Scientist: What surface does this minibinder cover on putative odorant binding protein 4, from Pyraloidea moths? Here are the sequences.

Target: MRYLVQAQTGDEVKQKYLKIIMECLKENPVAPAEIEQMKSGKIPESEQPKCLLACAYRKSGMMDSAGKLSIDGVKQVSQRYFANNPEKLKKSEEFIEACKSVNDEAVSDGDKGCERAALIFKCTVEKAPGFDLI

Starting binder: DDLEKLFLESTALVAAFWLSNFFFGKFDPEMDKILDEIIDHLKEVEKYLKEAKKLKKEGDEEEYEKVYKKMIDRMDIIYDIMMKALKEDDDDDQ

Predicted starting complex, target first:
């Protein structure tokens, strides 16, 4: 814990998001094999990895209370951190254009957002690999 | 009890390490390789945890302590790898 946080303490923004990620992992623990699958760009079938992503997306502003990709949220975060970085702003716009249709896909968990978070993750990996949230 | 808590904490650190690289940084081939190595070690820790649980249920205190040490030693390897990665990032030369 301390060593990972210490490496990122020089950036208050990264430290904030690390705390968010740690909070989400407390509520949605994952197994080592599931980390491996997600690292390879795949979403495990179990609910916890999907809900982990939903938690991270919500707390970072990428997902709204209805469990949908927040276009305004992504735009706000991108403007806040990339206002003077036109390349990254372009990547965020490409991400929005490529992945906004995840909001039109059918999910079975309503506003929970776990299934849609998996769709957002899959779309990011497949269609917007140059997108960085911060 | 204590072993399961340590395993869950180690797993969370590794997951946070990966998610931080996914959200906040570019995909880096060197970091990708480091994460693969860490994940492989974490799978071994999981195996030792399962073995330790079985030995505790059987009441084999001597073998439980041996497996406990192997688990801790493996977790130390994970932390050393993570420390090297963090130190290399901290020594960012211009």

Colleague: A largely helical, hydrophobic surface with charged edges. The binder's first helix lies across target I21, L25, I35 and F121, its second runs past P32, E36 and K39, and its third reaches the target's N-terminus. All structures and outcomes here are computed, not measured, with each mutation's effect inferred from a prediction of the interface. Each trial is compared with the parent, the best design so far.

Scientist: Does E9L reduce the binder's affinity for the target?

Colleague: Yes, predicted affinity falls sharply. Neither glutamate nor leucine makes a steady target contact here. The binder settles differently, and its L86 leaves target L4, but the contacts don't explain so large a loss.

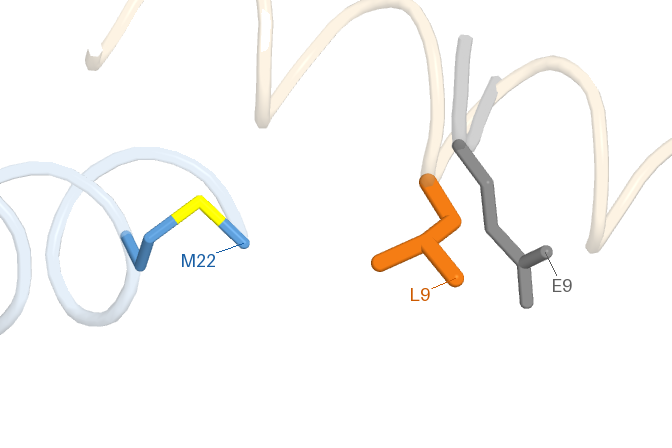
E9L near target M22, with the old side chain gray, the new one orange and target residues blue. Dashes in these pictures mark polar contacts in a single prediction; a bond that most other predictions lack is treated as absent in the text.

Scientist: Can you tell me whether W18Q/L86I damages the interface?

Colleague: Yes, binding likely suffers. Binder W18 lies against target M38, K39 and F121, whereas glutamine touches I35 and K39. Binder L86 meets target Y3 and L4, but isoleucine finds no lasting partner, and the binder moves. Either loss of hydrophobic contact could be responsible.

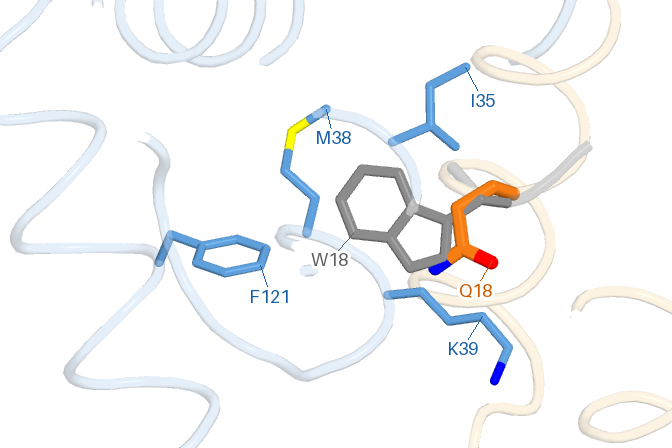
W18Q with target I35, M38, K39 and F121.

Scientist: Will S20L let the binder engage the target more strongly?

Colleague: Yes, more strongly in the prediction. Serine only grazes target L18 and I21, while leucine rests against Y17 and I21. It probably covers hydrophobic surface that a small polar side chain leaves open. Binder D89 also gains a salt bridge to target K14. The S20L design becomes the parent.

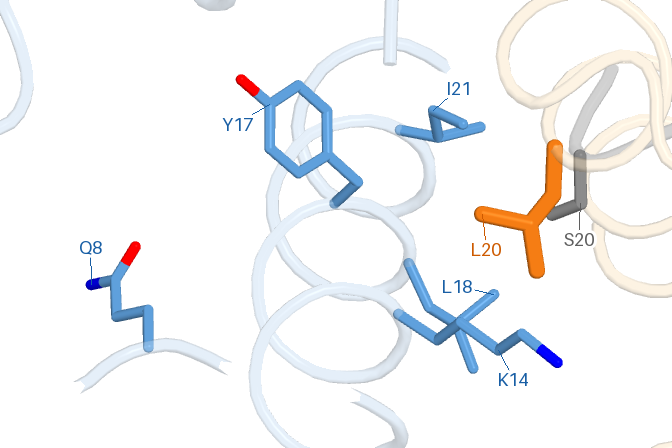
S20L with target Q8, K14, Y17, L18 and I21.

Scientist: Does T11V lower affinity?

Colleague: No, predicted affinity seems steady. Threonine and valine are similar in shape, and both touch target A31 and P32, so the hydroxyl appears dispensable. The parent keeps T11.

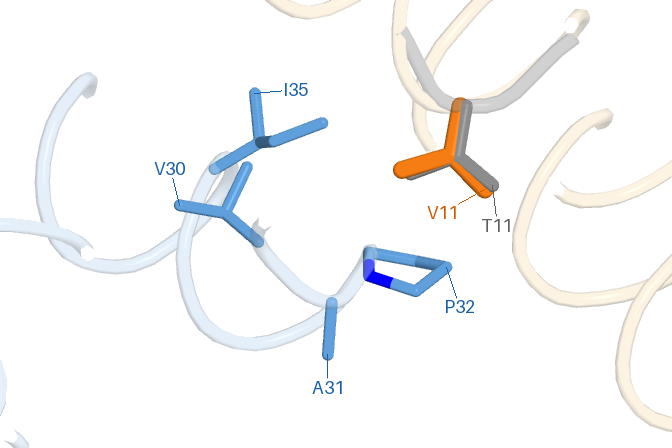
T11V with target V30, A31, P32 and I35.

Scientist: Would F23L/D36E harm the interface?

Colleague: No, binding likely holds. Binder F23 contacts target A56, Y57 and L133, with backbone hydrogen bonds to L133 and I134, and leucine retains only Y57. Binder D36's salt bridge to target K39 fades to a faint contact with glutamate. The binder repositions, and new contacts with target Y3 and L4 may compensate. Neither mutation is kept.

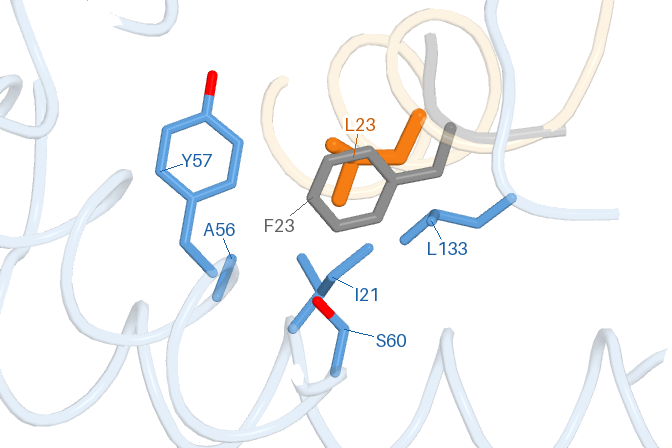
F23L with target I21, A56, Y57, S60 and L133.

Scientist: Will L35V/E46K give a stronger hold?

Colleague: No, the predicted hold is far weaker. Valine at binder position 35 still touches target K39, as leucine does, but lysine at 46 loses the glutamate's contact with target P32. That loss, the charge reversal or the shorter valine could each matter.

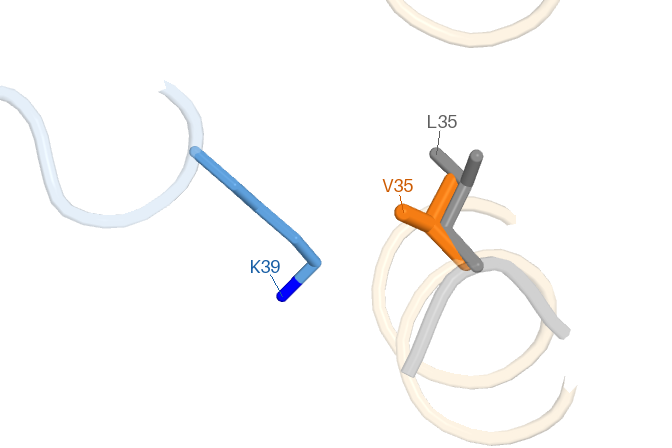
L35V beside target K39.

Scientist: Does V14L/K43E cost affinity?

Colleague: Yes, computed affinity drops steeply. Leucine at binder position 14 keeps valine's contact with target I35. At 43, a salt bridge to target E36 gives way to neighboring negative charges. Repulsion is a plausible cause, though the bulkier leucine may contribute.

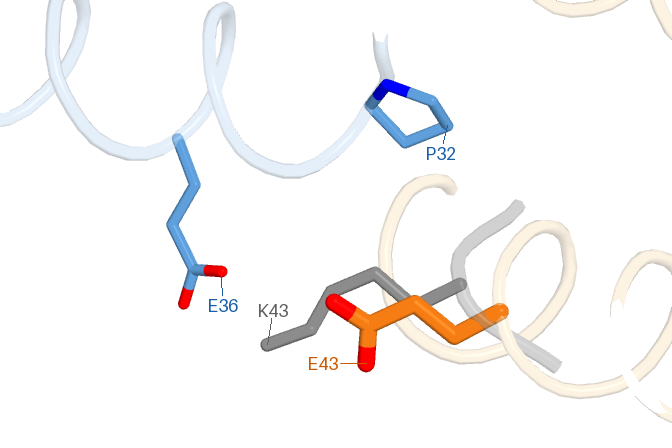
K43E with target P32 and E36.

Scientist: Can you say whether E46W/D90N hurts the interface?

Colleague: Yes, binding likely suffers badly. Tryptophan at binder position 46 loses the contact with target P32. Asparagine at 90 removes a negative charge near target D11, but only skims T9, D11 and K14. Relieving repulsion should help, so I suspect position 46, though it isn't tested alone.

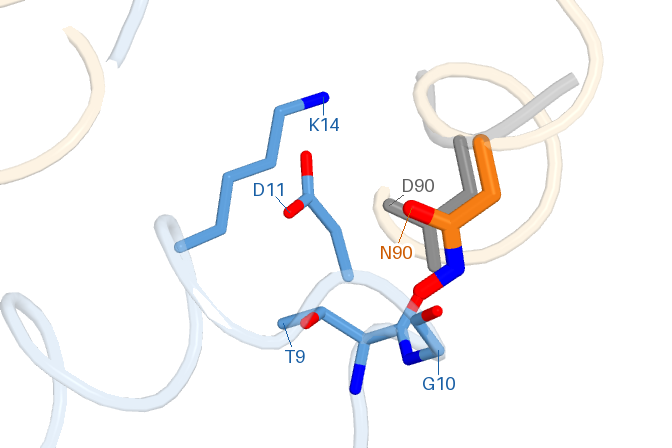
D90N, with the old binder laid onto the new pose, near target T9, G10, D11 and K14.

Scientist: Will the binder engage more strongly with L20A/L42V?

Colleague: No, far less strongly, as modelled. Alanine at binder position 20 touches target L18 but gives up leucine's contacts with Y17 and I21. Valine at 42 still meets target P32, although binder E46 no longer does. The result fits a need for bulk at 20, but both side chains shrink together.

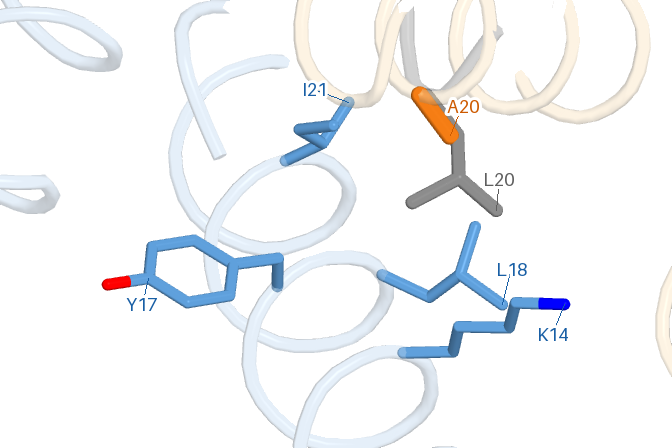
L20A with target K14, Y17, L18 and I21.

Scientist: Does L19G/E46Y reduce affinity?

Colleague: Yes, predicted affinity is much lower. Binder L19 nestles against target I21 and L52, while glycine merely brushes Y17 and tends to loosen a helix. Tyrosine at 46, like lysine and tryptophan, misses target P32. Both mutations offer plausible explanations.

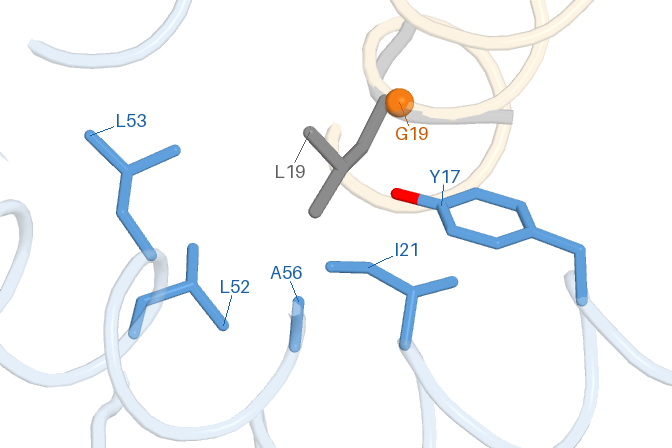
L19G with target Y17, I21, L52, L53 and A56.

Scientist: Is F22E/F24D damaging to the interface?

Colleague: Yes, binding likely suffers greatly. Binder F22 contacts target F121 and T124, and binder F24 contacts target V13, K14, Y17 and I134. The acidic replacements make only glancing contacts, both with target D132 among them, and the binder is displaced. Charged groups are costly to bury, so they probably suit these hydrophobic patches poorly.

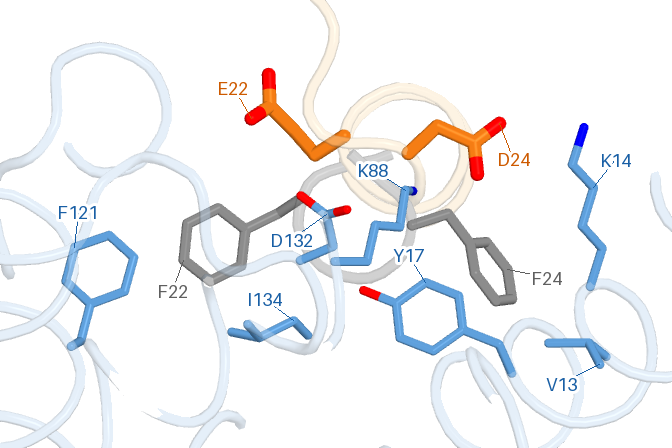
F22E/F24D with target V13, K14, Y17, K88, F121, D132 and I134.

Scientist: Will F23I/L35W tighten the interaction?

Colleague: No, it is predicted to be much weaker. Isoleucine at binder position 23 stays with target L133, backbone hydrogen bond included, but loses A56, Y57 and the bond to I134. Tryptophan at 35 touches target K39 just as leucine does, so any trouble from its bulk isn't evident in the contacts.

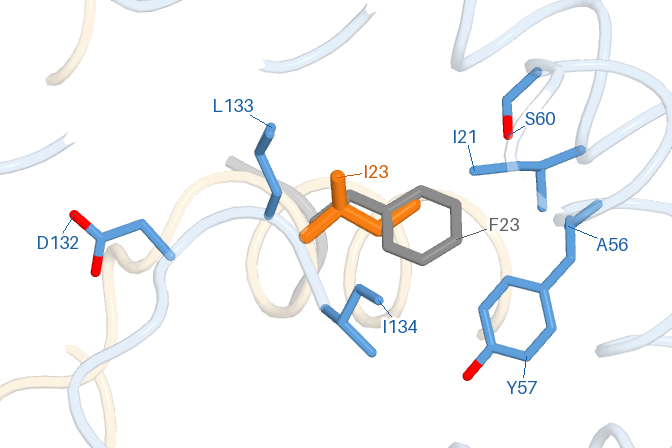
F23I with target I21, A56, Y57, S60, D132, L133 and I134.

Scientist: Does K43M lower the binder's affinity?

Colleague: No, affinity seems unchanged in the prediction. Methionine trades the salt bridge to target E36 for nonpolar contact with P32, A33 and E36, and the binder adjusts its position. The bridge therefore looks replaceable, and if K43E causes the earlier loss, repulsion is the likelier reason. The parent keeps K43.

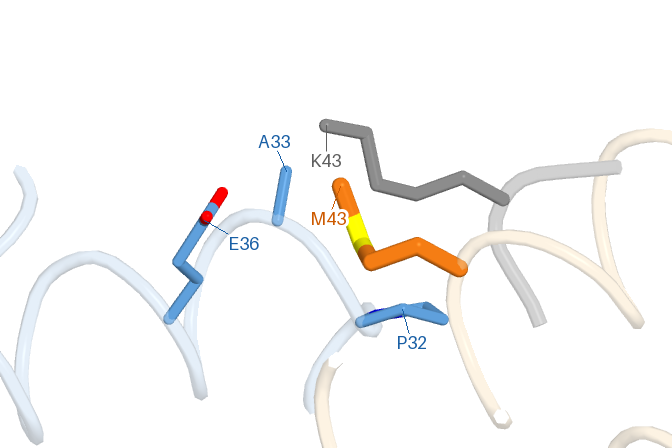
K43M with target P32, A33 and E36.

Scientist: Can you tell me whether F23I/D89Y damages the interface?

Colleague: No, binding likely stays level. Isoleucine at binder position 23 now only brushes target A56, Y57 and M62, while tyrosine at 89 lies against target K14 in place of a salt bridge. Binder F24 finds new partners in target V77 and Y81. Since F23I is tolerated here, L35W becomes the suspect in the earlier pair, unless D89Y is compensating. The parent is unchanged.

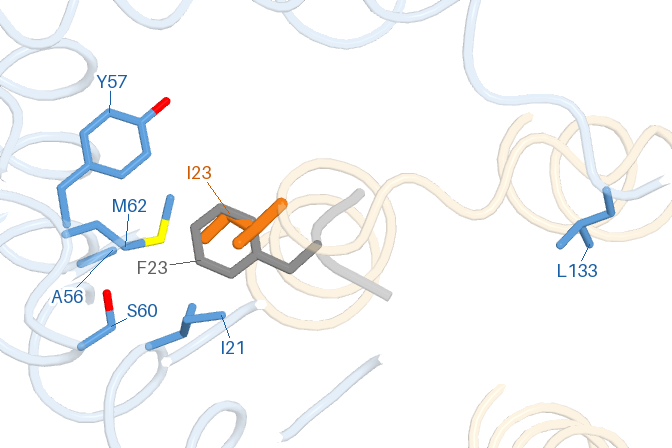
F23I with target I21, A56, Y57, S60, M62 and L133.

Scientist: Will L13Q/W18F let the binder engage more strongly?

Colleague: Yes, stronger engagement is predicted. Glutamine at binder position 13 keeps leucine's contact with target M22, adds Y3 and L4, and hydrogen bonds to the backbone of R2 and L4. Phenylalanine at 18 preserves tryptophan's contacts with target M38, K39 and F121. The glutamine's amide may secure the target's N-terminus, but neither mutation is isolated. Both enter the parent, alongside S20L.

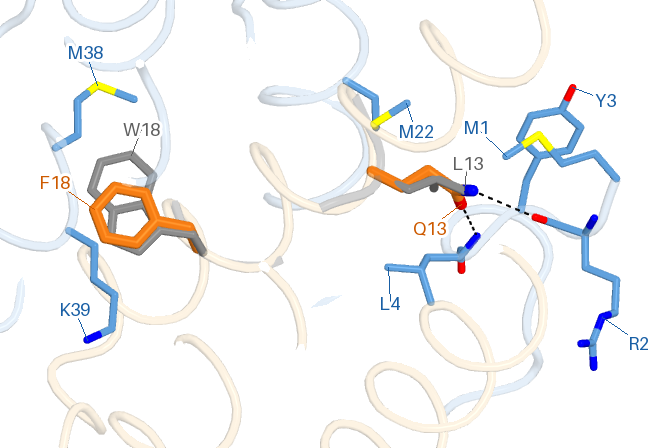
L13Q/W18F with target M1, R2, Y3, L4, M22, M38 and K39.

Scientist: Does D32N reduce affinity?

Colleague: No, computed affinity holds about steady. Binder D32's salt bridge to target K39 becomes a hydrogen bond from asparagine. A neutral polar partner seems enough, perhaps because binder D36 also pairs with that lysine. The parent keeps D32.

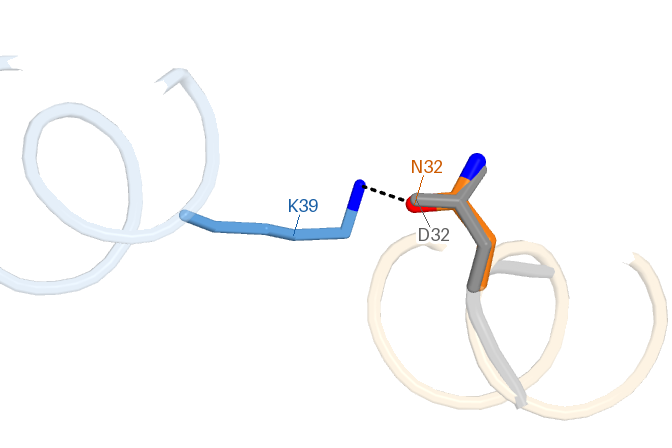
D32N beside target K39.

Scientist: Which design is best overall?

Colleague: The one carrying L13Q/W18F/S20L. It is predicted to bind far better than the starting design, with a confidently modelled interface, though whether it really binds is unknown.

Final binder: DDLEKLFLESTAQVAAFFLLNFFFGKFDPEMDKILDEIIDHLKEVEKYLKEAKKLKKEGDEEEYEKVYKKMIDRMDIIYDIMMKALKEDDDDDQ

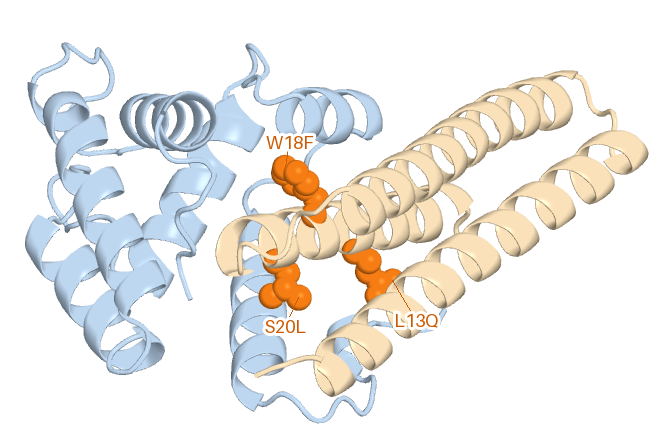
The final complex, with the target pale blue, the binder pale orange and side chains that differ from the start as orange spheres.

Scientist: So what does this target want from a binder?

Colleague: The predictions favor a hydrophobic first helix. The clearest evidence is for leucine at binder position 20, which in the final design meets target K14 and Y17. They also favor an aromatic ring at 18 against target M38 and F121, leucine at 19 against I21 and L52, and phenylalanines at 22 and 24 against the F121 and V13 patches. Glutamine at 13 offers hydrogen bonds to the target's N-terminal backbone. Those preferences come from paired mutations, so they are less certain.

Binder positions 11, 23, 32 and 43 look more forgiving, and the salt bridges from 32 and 43 can each give way to a neutral contact. The predictions favor keeping binder E9, for unclear reasons, and tentatively L35 and E46, whose replacements all come in much poorer pairs. They argue against shrinking binder 19 or 20, putting acids at 22 and 24, or placing a negative charge at 43, opposite target E36.